User: My target is holo-ACP synthase from Bradyrhizobium, and my binder is an antibody Fv.

Target: MKRRGIRYLERLFTANEIDAGTNRRDAAGFFARRFAAKEACAKALGTGITGRVGWHDIDISTDGLGAPKIALSGGALRRARRLAPKDSKISAHVSFTTARGICLAIVVVEATAVSIERIS

Starting Fv: VH: EVQLVESGGGLVQPGGSLRLSCATSGFNFSLYDMSWVRQPPGKALEWLGFILGKLLNYTTEYSASVKGRFSISRDNSQSILYLQMNTLRAEDSATYYCARNFSLISIIAYWGQGTSVTVSS VL: DIVMTQSPSSLAVSAGEKVTMSCKSSQSLLDSDSQLNRLAWYQQKPGQSPKLLIYWASTRQSGVPDRFTGSGSGTDFTLTINGVQAEDLAVYYCKQSYDGQTFGGGTKLELK

Predicted complex (target, then binder):
């Protein structure tokens, strides 16, 4: 495997995403879907990928049932919190579809009200 | 999921030899770079070396402090990592950790619980 | 060989305070091909194995609380804990992986 190809993946993807995609039969499709999801997420935040919302601020994973999950951190999380009501919970949801060589990702970012109570 | 379990530590005399084992599970062992790291009592972590995964032909690299005395090997059929330690010295007394990197990336992501080695007369 | 210097060697703070600690390398850790700094931060609680907190200087590992942030580039790096909690009692190590691998000497965090 060429060293420069790995360095390019590192620019766009988290170490966990690279770990999940490496040695898959369809590695290219795996990373293409995550690239599309990161773009869609950044657009849902109203910024696109910028110096304030970076590629590594958006992590795409799967749960134990294979469903795709999105986690926000750093600049992406800060941006989502700026858009959301104070003390709300931020979550993001993603769905993929592929047709005729086109990969489409749809991302919804939401804020929900959460009561935080101290258990004593 | 990812489990790393070291064994083979103990008390050994200066000049002696000891082989540590790390049983692994929960991942495709042959594809991952593996490291050994030690920590003398009350002191900092020290990286000892690694053995690369299949894509880089299991190449080894060692820190200057152990090169020539320690040897890293792997049994990919049994998913076991080894550290052979020869010509042991008092300063080699430490807890020895088995560690797994992320795939293709030199970042240690998972650590074993360690095994203790004491080199003493 | 790349030398990693951490400071301070120890510090004590009250719960809820902001803590910063420094890691300096003897040469730049910035990889021009990836544009990433080859620096990671590890936490080691008493009697436990180290745990990865941050890699590439500022990328938080999955499951790490967002009160932990990494910053810096080149030769100067900082780990910040915003609102220290009791479970954050640990020694914190930086590690370079630009050329070989080298840990810093560690910073011990204590609560008053």
């Amino acid at each position: 495997m060429k060293r420069r190809g790995i360095r390019y993946l590192e620019r766009l993807f988290t170490a966990n995403e690279i770990d999940a995609g490496t040695n898959r039969r369809d590695a290219a499709g795996f990373f293409a879907r995550r690239f599309a999801a990161k773009e869609a997420c950044a657009k849902a935040l109203g910024t696109g990928i910028t110096g304030r919302v970076g590629w590594h601020d958006i992590d795409i994973s799967t749960d134990g049932l294979g469903a795709p999950k999105i986690a926000l951190s750093g600049g992406a999380l800060r941006r989502a919190r700026r858009l959301a009501p104070k003390d709300s919970k931020i979550s993001a949801h993603v769905s993929f579809t592929t047709a005729r060589g086109i990969c489409l990702a749809i991302v919804v970012v939401e804020a929900t009200a959460v009561s935080i109570e101290r258990i004593s | 999921e990812v489990q790393l379990v070291e064994s083979g530590g103990g008390l050994v005399q200066p000049g002696g030899s000891l082989r540590l084992s790390c049983a692994t599970s929960g991942f495709n062992f042959s594809l991952y770079d593996m490291s050994w790291v030690r920590q003398p009592p009350g002191k900092a972590l020290e990286w000892l070396g690694f053995i690369l995964g299949k894509l880089l032909n299991y190449t080894t690299e060692y820190s200057a402090s152990v090169k020539g005395r320690f040897s890293i090997s792997r049994d990919n059929s049994q998913s076991i990592l080894y550290l052979q330690m020869n010509t042991l010295r008092a300063e080699d007394s430490a807890t020895y950790y088995c560690a797994r990197n992320f795939s293709l990336i030199s970042i240690i992501a998972y650590w074993g619980q360690g095994t203790s080695v004491t080199v003493s007369s | 060989d790349i030398v990693m210097t951490q400071s301070p060697s120890s510090l004590a703070v009250s719960a809820g305070e902001k803590v910063t600690m420094s890691c300096k390398s003897s040469q730049s850790l910035l990889d021009s091909d990836s544009q990433l700094n080859r620096l990671a931060w590890y936490q080691q609680k008493p009697g436990q194995s180290p745990k990865l907190l941050i890699y590439w200087a500022s990328t938080r590992q999955s499951g790490v609380p967002d009160r932990f942030t990494g910053s810096g580039s080149g030769t100067d790096f900082t780990l910040t804990i915003n609102g220290v909690q009791a479970e954050d009692l640990a020694v914190y190590y930086c590690k370079q992986s630009y050329d070989g691998q080298t840990f810093g000497g560690g910073t011990k965090l204590e609560l008053k």

Where is the site?

Expert: It is a mostly helical surface near the target's N-terminus, including Arg7, Glu10, Ala15 and Asp19, joined by His56. Every structure and binding outcome here is computed, not measured. Numbering is sequential along each chain; H: and L: mark the heavy and light chains, and target residues have no prefix.

User: Does H:L56F tend to improve or spoil binding?

Expert: It is predicted to do neither. In CDR-H2, H:Leu56 has no stable contact, whereas phenylalanine rests against Lys2 and Ile6. That extra contact brings no clear benefit, so the starting design remains our baseline.

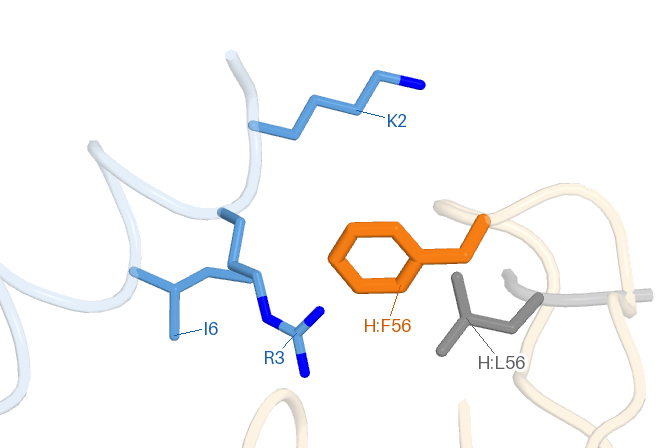
H:L56F is shown with Lys2, Arg3 and Ile6, with the old side chain gray, the new one orange and target residues blue. Only one of the repeated predictions is pictured each time, with dashes for its possible hydrogen bonds; some don't hold up in repeat predictions, and the text doesn't count them.

User: Consider H:I105L. Does it raise, lower or preserve binding?

Expert: It preserves predicted binding. This CDR-H3 residue still packs against Ala15 and Ile18 and now reaches Glu10. Meanwhile, H:Tyr32 loses Asp19 and L:Leu36 loses His56, perhaps offsetting the gain. The baseline stays.

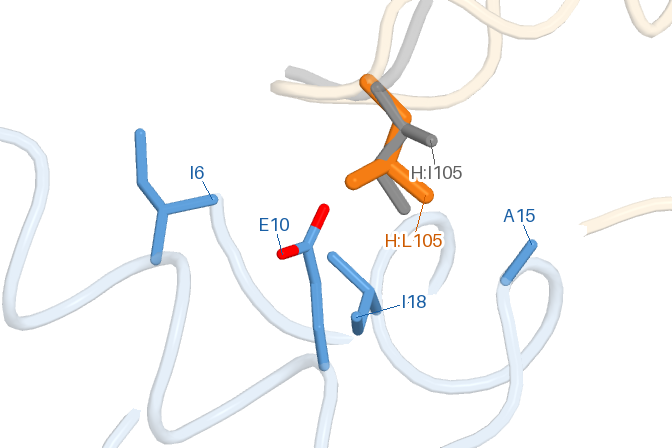
H:I105L is shown with Ile6, Glu10, Ala15 and Ile18.

User: Would ordering L:Y55P/L:Q61D give me a better binder?

Expert: No, a worse one is predicted. Framework residue L:Tyr55 lies against Ala15 and hydrogen-bonds to its backbone, while L:Gln61 in CDR-L2 hydrogen-bonds to Asn16. The mutant cannot be placed reliably on the target, so losing those bonds is only a plausible cause. Neither mutation is kept.

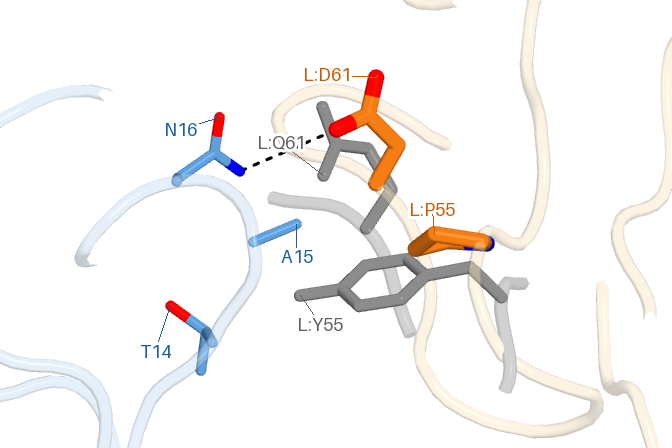
L:Y55P/L:Q61D is shown with Thr14, Ala15 and Asn16.

User: Can H:L52E/H:L56Y out-bind the baseline?

Expert: Yes, in the predictions it can. Neither CDR-H2 leucine makes a consistent contact, but H:Tyr56 packs against Arg3, which H:Glu52 just grazes. An aromatic face and a nearby negative charge both suit arginine, though this step cannot divide the credit. The pair joins the baseline.

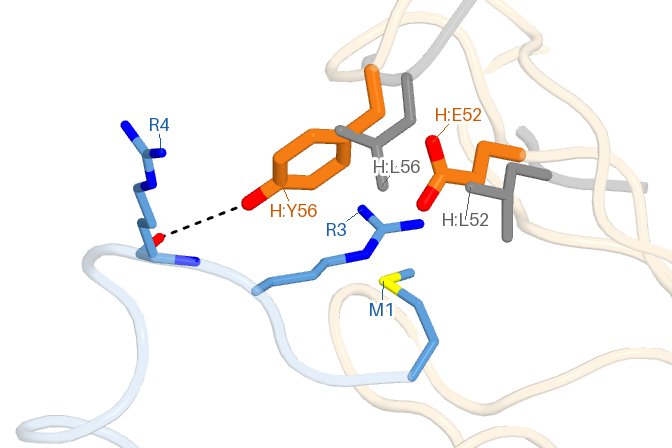
H:L52E/H:L56Y is shown with Met1, Arg3 and Arg4.

User: True or false: H:F50W/L:L36R would boost affinity.

Expert: False; predicted affinity goes down. In CDR-H2, H:Trp50 reaches Arg3, where phenylalanine had no regular partner. In CDR-L1, L:Leu36 packs against both Glu10 and His56. Arginine hydrogen-bonds to His56 and the backbone of Glu10 and Arg11, but gives up the Glu10 packing. Elsewhere, H:Glu52 gains a salt bridge to Lys2, while L:Asp33 loses one to Arg7. Either mutation could be responsible, and both are dropped.

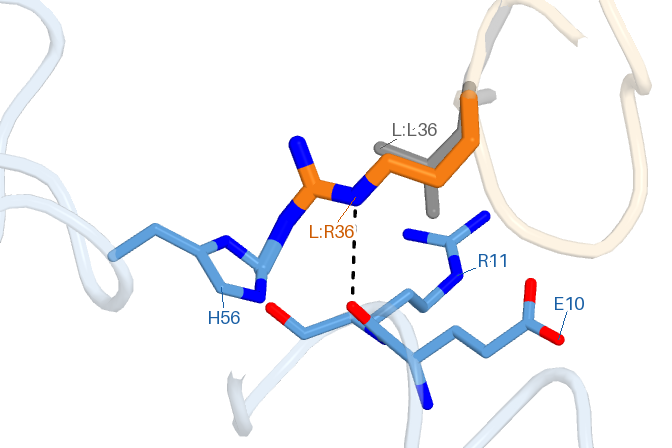
L:L36R is shown with Glu10, Arg11 and His56.

User: Does H:F102Y/L:L36R strengthen binding?

Expert: No, modelled binding gets far weaker. H:Phe102 in CDR-H3 covers Ala15, Asn16 and Asp19; tyrosine does the same and adds a hydrogen bond to Asn16. However, L:Gln61 loses its own bond to Asn16, and L:Arg36 again trades Glu10 packing for hydrogen bonds. The new hydroxyl may compete with L:Gln61, but its effect is not isolated. The baseline stands.

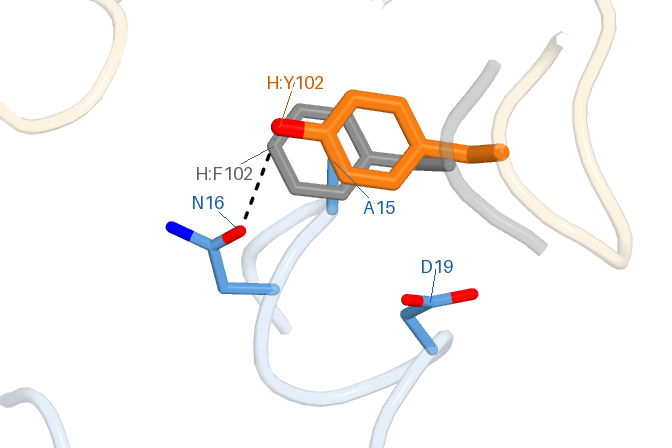
H:F102Y is shown with Ala15, Asn16 and Asp19.

User: Is L:Y55L likely to improve binding or spoil it?

Expert: It is predicted to spoil it. Leucine cannot make tyrosine's hydrogen bond to the Ala15 backbone and hardly reaches that residue. H:Phe102 and L:Gln61 also lose their Asn16 contacts, suggesting that tyrosine steadies this whole patch. Tyrosine stays.

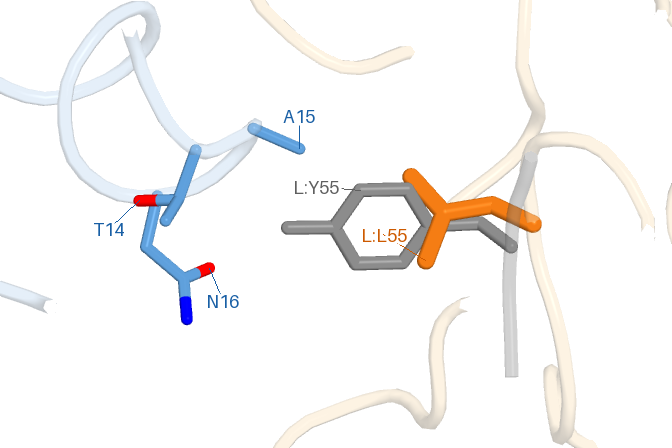
L:Y55L is shown with Thr14, Ala15 and Asn16.

User: Take H:S106K. Is binding raised, lowered or preserved?

Expert: Raised, according to the prediction. Neither serine nor lysine at this CDR-H3 position holds a lasting target contact, and L:Asp33 loses its salt bridge to Arg7, so the contacts do not explain the gain. Lysine enters the baseline.

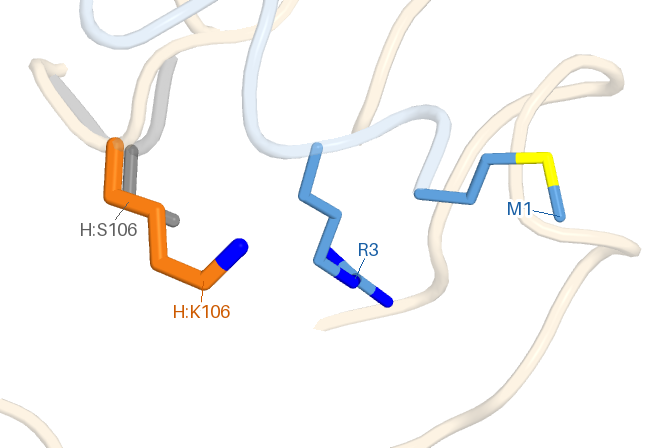
H:S106K is shown with Met1 and Arg3.

User: Would H:Y56F give me a better binder than I have now?

Expert: No, an equivalent one is expected. Phenylalanine retains the packing against Arg3 and also touches Ile6, which suggests that the hydroxyl contributes little. The baseline keeps tyrosine.

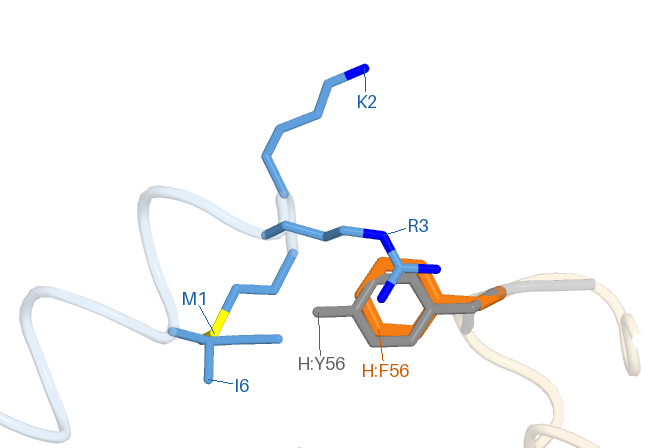
H:Y56F is shown with Met1, Lys2, Arg3 and Ile6.

User: Can H:Y32A out-bind the baseline?

Expert: No, the prediction is a tie. In the current baseline, H:Tyr32 of CDR-H1 touches and hydrogen-bonds to Asn23. Alanine loses both interactions, but H:Ser103 gains a hydrogen bond to Asp19 and L:Trp56 reaches Ala15, possibly compensating. The mutation is not adopted.

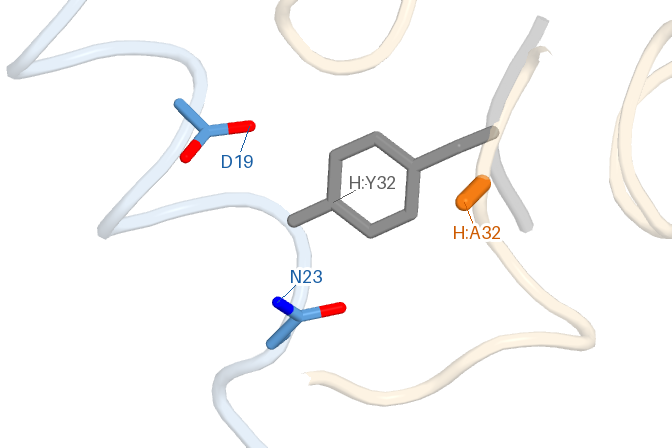
H:Y32A is shown with Asp19 and Asn23.

User: True or false: H:I105L would boost affinity on the present baseline.

Expert: True, computed affinity goes up. Isoleucine here contacts Glu10 and Ala15; leucine adds Ile18, and the salt bridge from L:Asp33 to Arg7 returns. Branching farther from the backbone may fit this patch better. The same mutation is neutral in the starting design, so its value seems to depend on the intervening changes. It is carried forward.

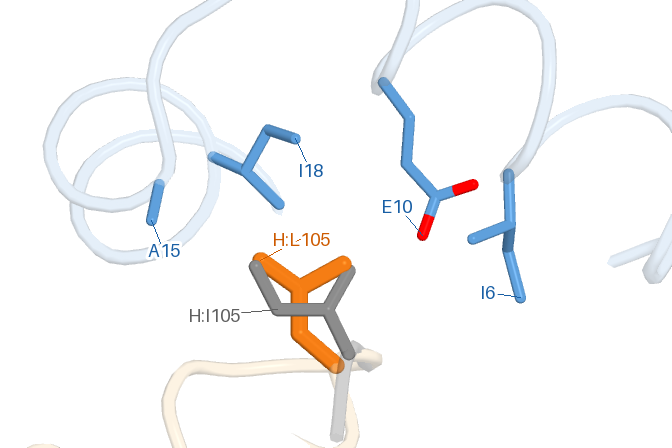
H:I105L is shown with Ile6, Glu10, Ala15 and Ile18.

User: Does L:D31E strengthen binding?

Expert: No, predicted binding stays about the same. Either acid at this CDR-L1 position forms a salt bridge with Arg7. The longer glutamate also packs against it, but L:Asp33 loses its bridge to that arginine. Aspartate remains.

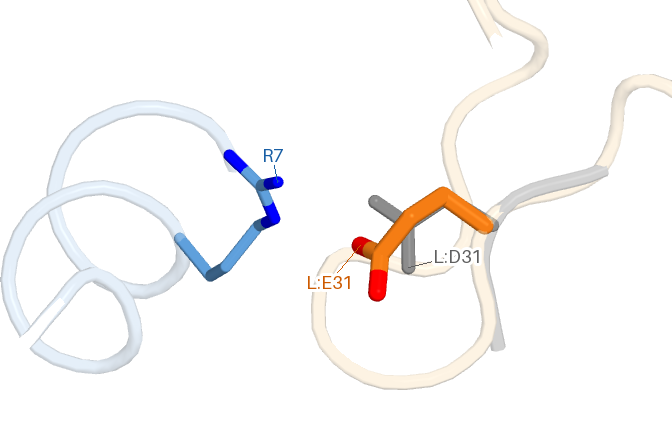
L:D31E is shown with Arg7.

User: Does L:L36H tend to improve or spoil binding?

Expert: It tends to spoil predicted binding. Histidine stays against Glu10 and hydrogen-bonds to its backbone, but lacks leucine's contact with His56. The salt bridge from H:Glu52 to Arg3 also disappears. As with arginine, new hydrogen bonding seems a poor exchange for packing against both Glu10 and His56. Leucine is retained.

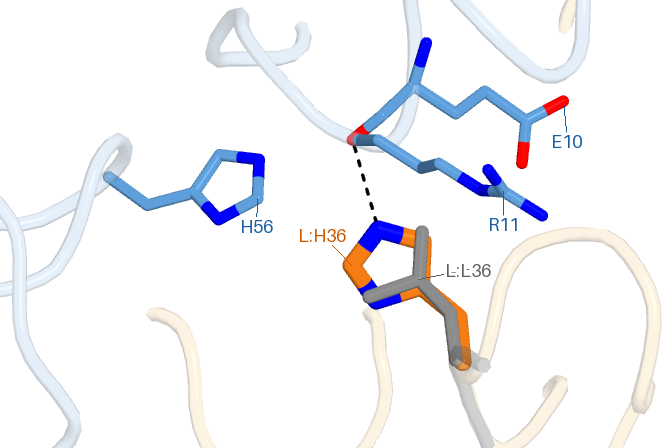
L:L36H is shown with Glu10, Arg11 and His56.

User: Consider H:L31D/L:D31E. Does it raise, lower or preserve binding?

Expert: It preserves modelled binding. In CDR-H1, H:Asp31 rests against Asn23 as leucine does, while the hydrogen bond to Asn23 passes from H:Tyr32 to H:Ser103. L:Glu31 again keeps the Arg7 salt bridge and adds packing. These look like even exchanges, and the baseline is unchanged.

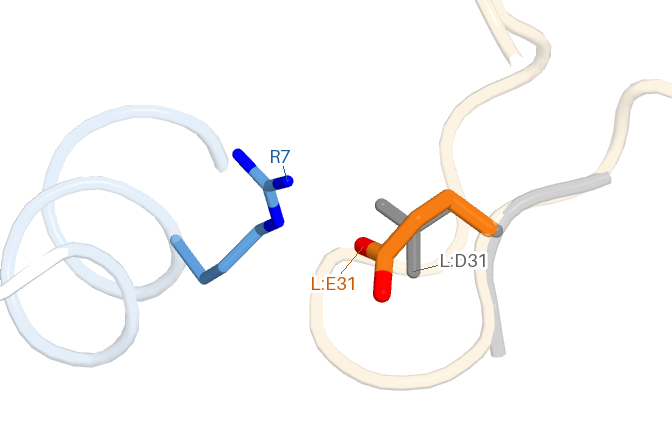
L:D31E is shown with Arg7.

User: Which design is best overall?

Expert: The one carrying H:L52E/H:L56Y/H:I105L/H:S106K. It is predicted to bind far better than the start, with moderate confidence in the modelled interface.

Final Fv: VH: EVQLVESGGGLVQPGGSLRLSCATSGFNFSLYDMSWVRQPPGKALEWLGFIEGKLYNYTTEYSASVKGRFSISRDNSQSILYLQMNTLRAEDSATYYCARNFSLLKIIAYWGQGTSVTVSS VL: DIVMTQSPSSLAVSAGEKVTMSCKSSQSLLDSDSQLNRLAWYQQKPGQSPKLLIYWASTRQSGVPDRFTGSGSGTDFTLTINGVQAEDLAVYYCKQSYDGQTFGGGTKLELK

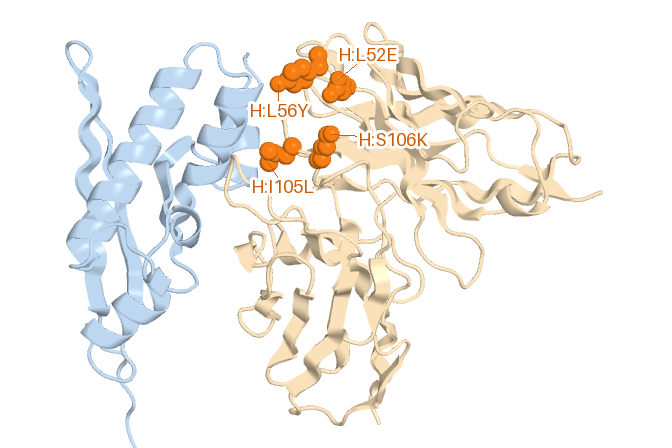
The final complex is shown with the target pale blue, the binder pale orange and the mutated side chains as orange spheres.

User: What does this target want from a binder?

Expert: The predictions favor a hydrophobic CDR-H3 core: H:Phe102 over Ala15, Asn16 and Asp19, H:Leu104 against Ile6 and Thr22, and H:Leu105 reaching Ile18. Complementary charges surround it, with H:Arg100 at Asp19, L:Arg38 at Glu10, and L:Asp31 and L:Asp33 at Arg7, although no step removes these charges.

They also favor H:Glu52 together with an aromatic ring at H:56 beside Arg3, and lysine at H:106 for reasons the contacts leave unclear. H:31 and H:32 appear tolerant, and either acid serves at L:31.

Keep L:Tyr55 for its ring and its bond to the Ala15 backbone, and nonpolar L:Leu36 for spanning Glu10 and His56. The predictions argue against shrinking the first or putting histidine or arginine at the second, even when that adds hydrogen bonds, though arginine is only tested alongside other mutations.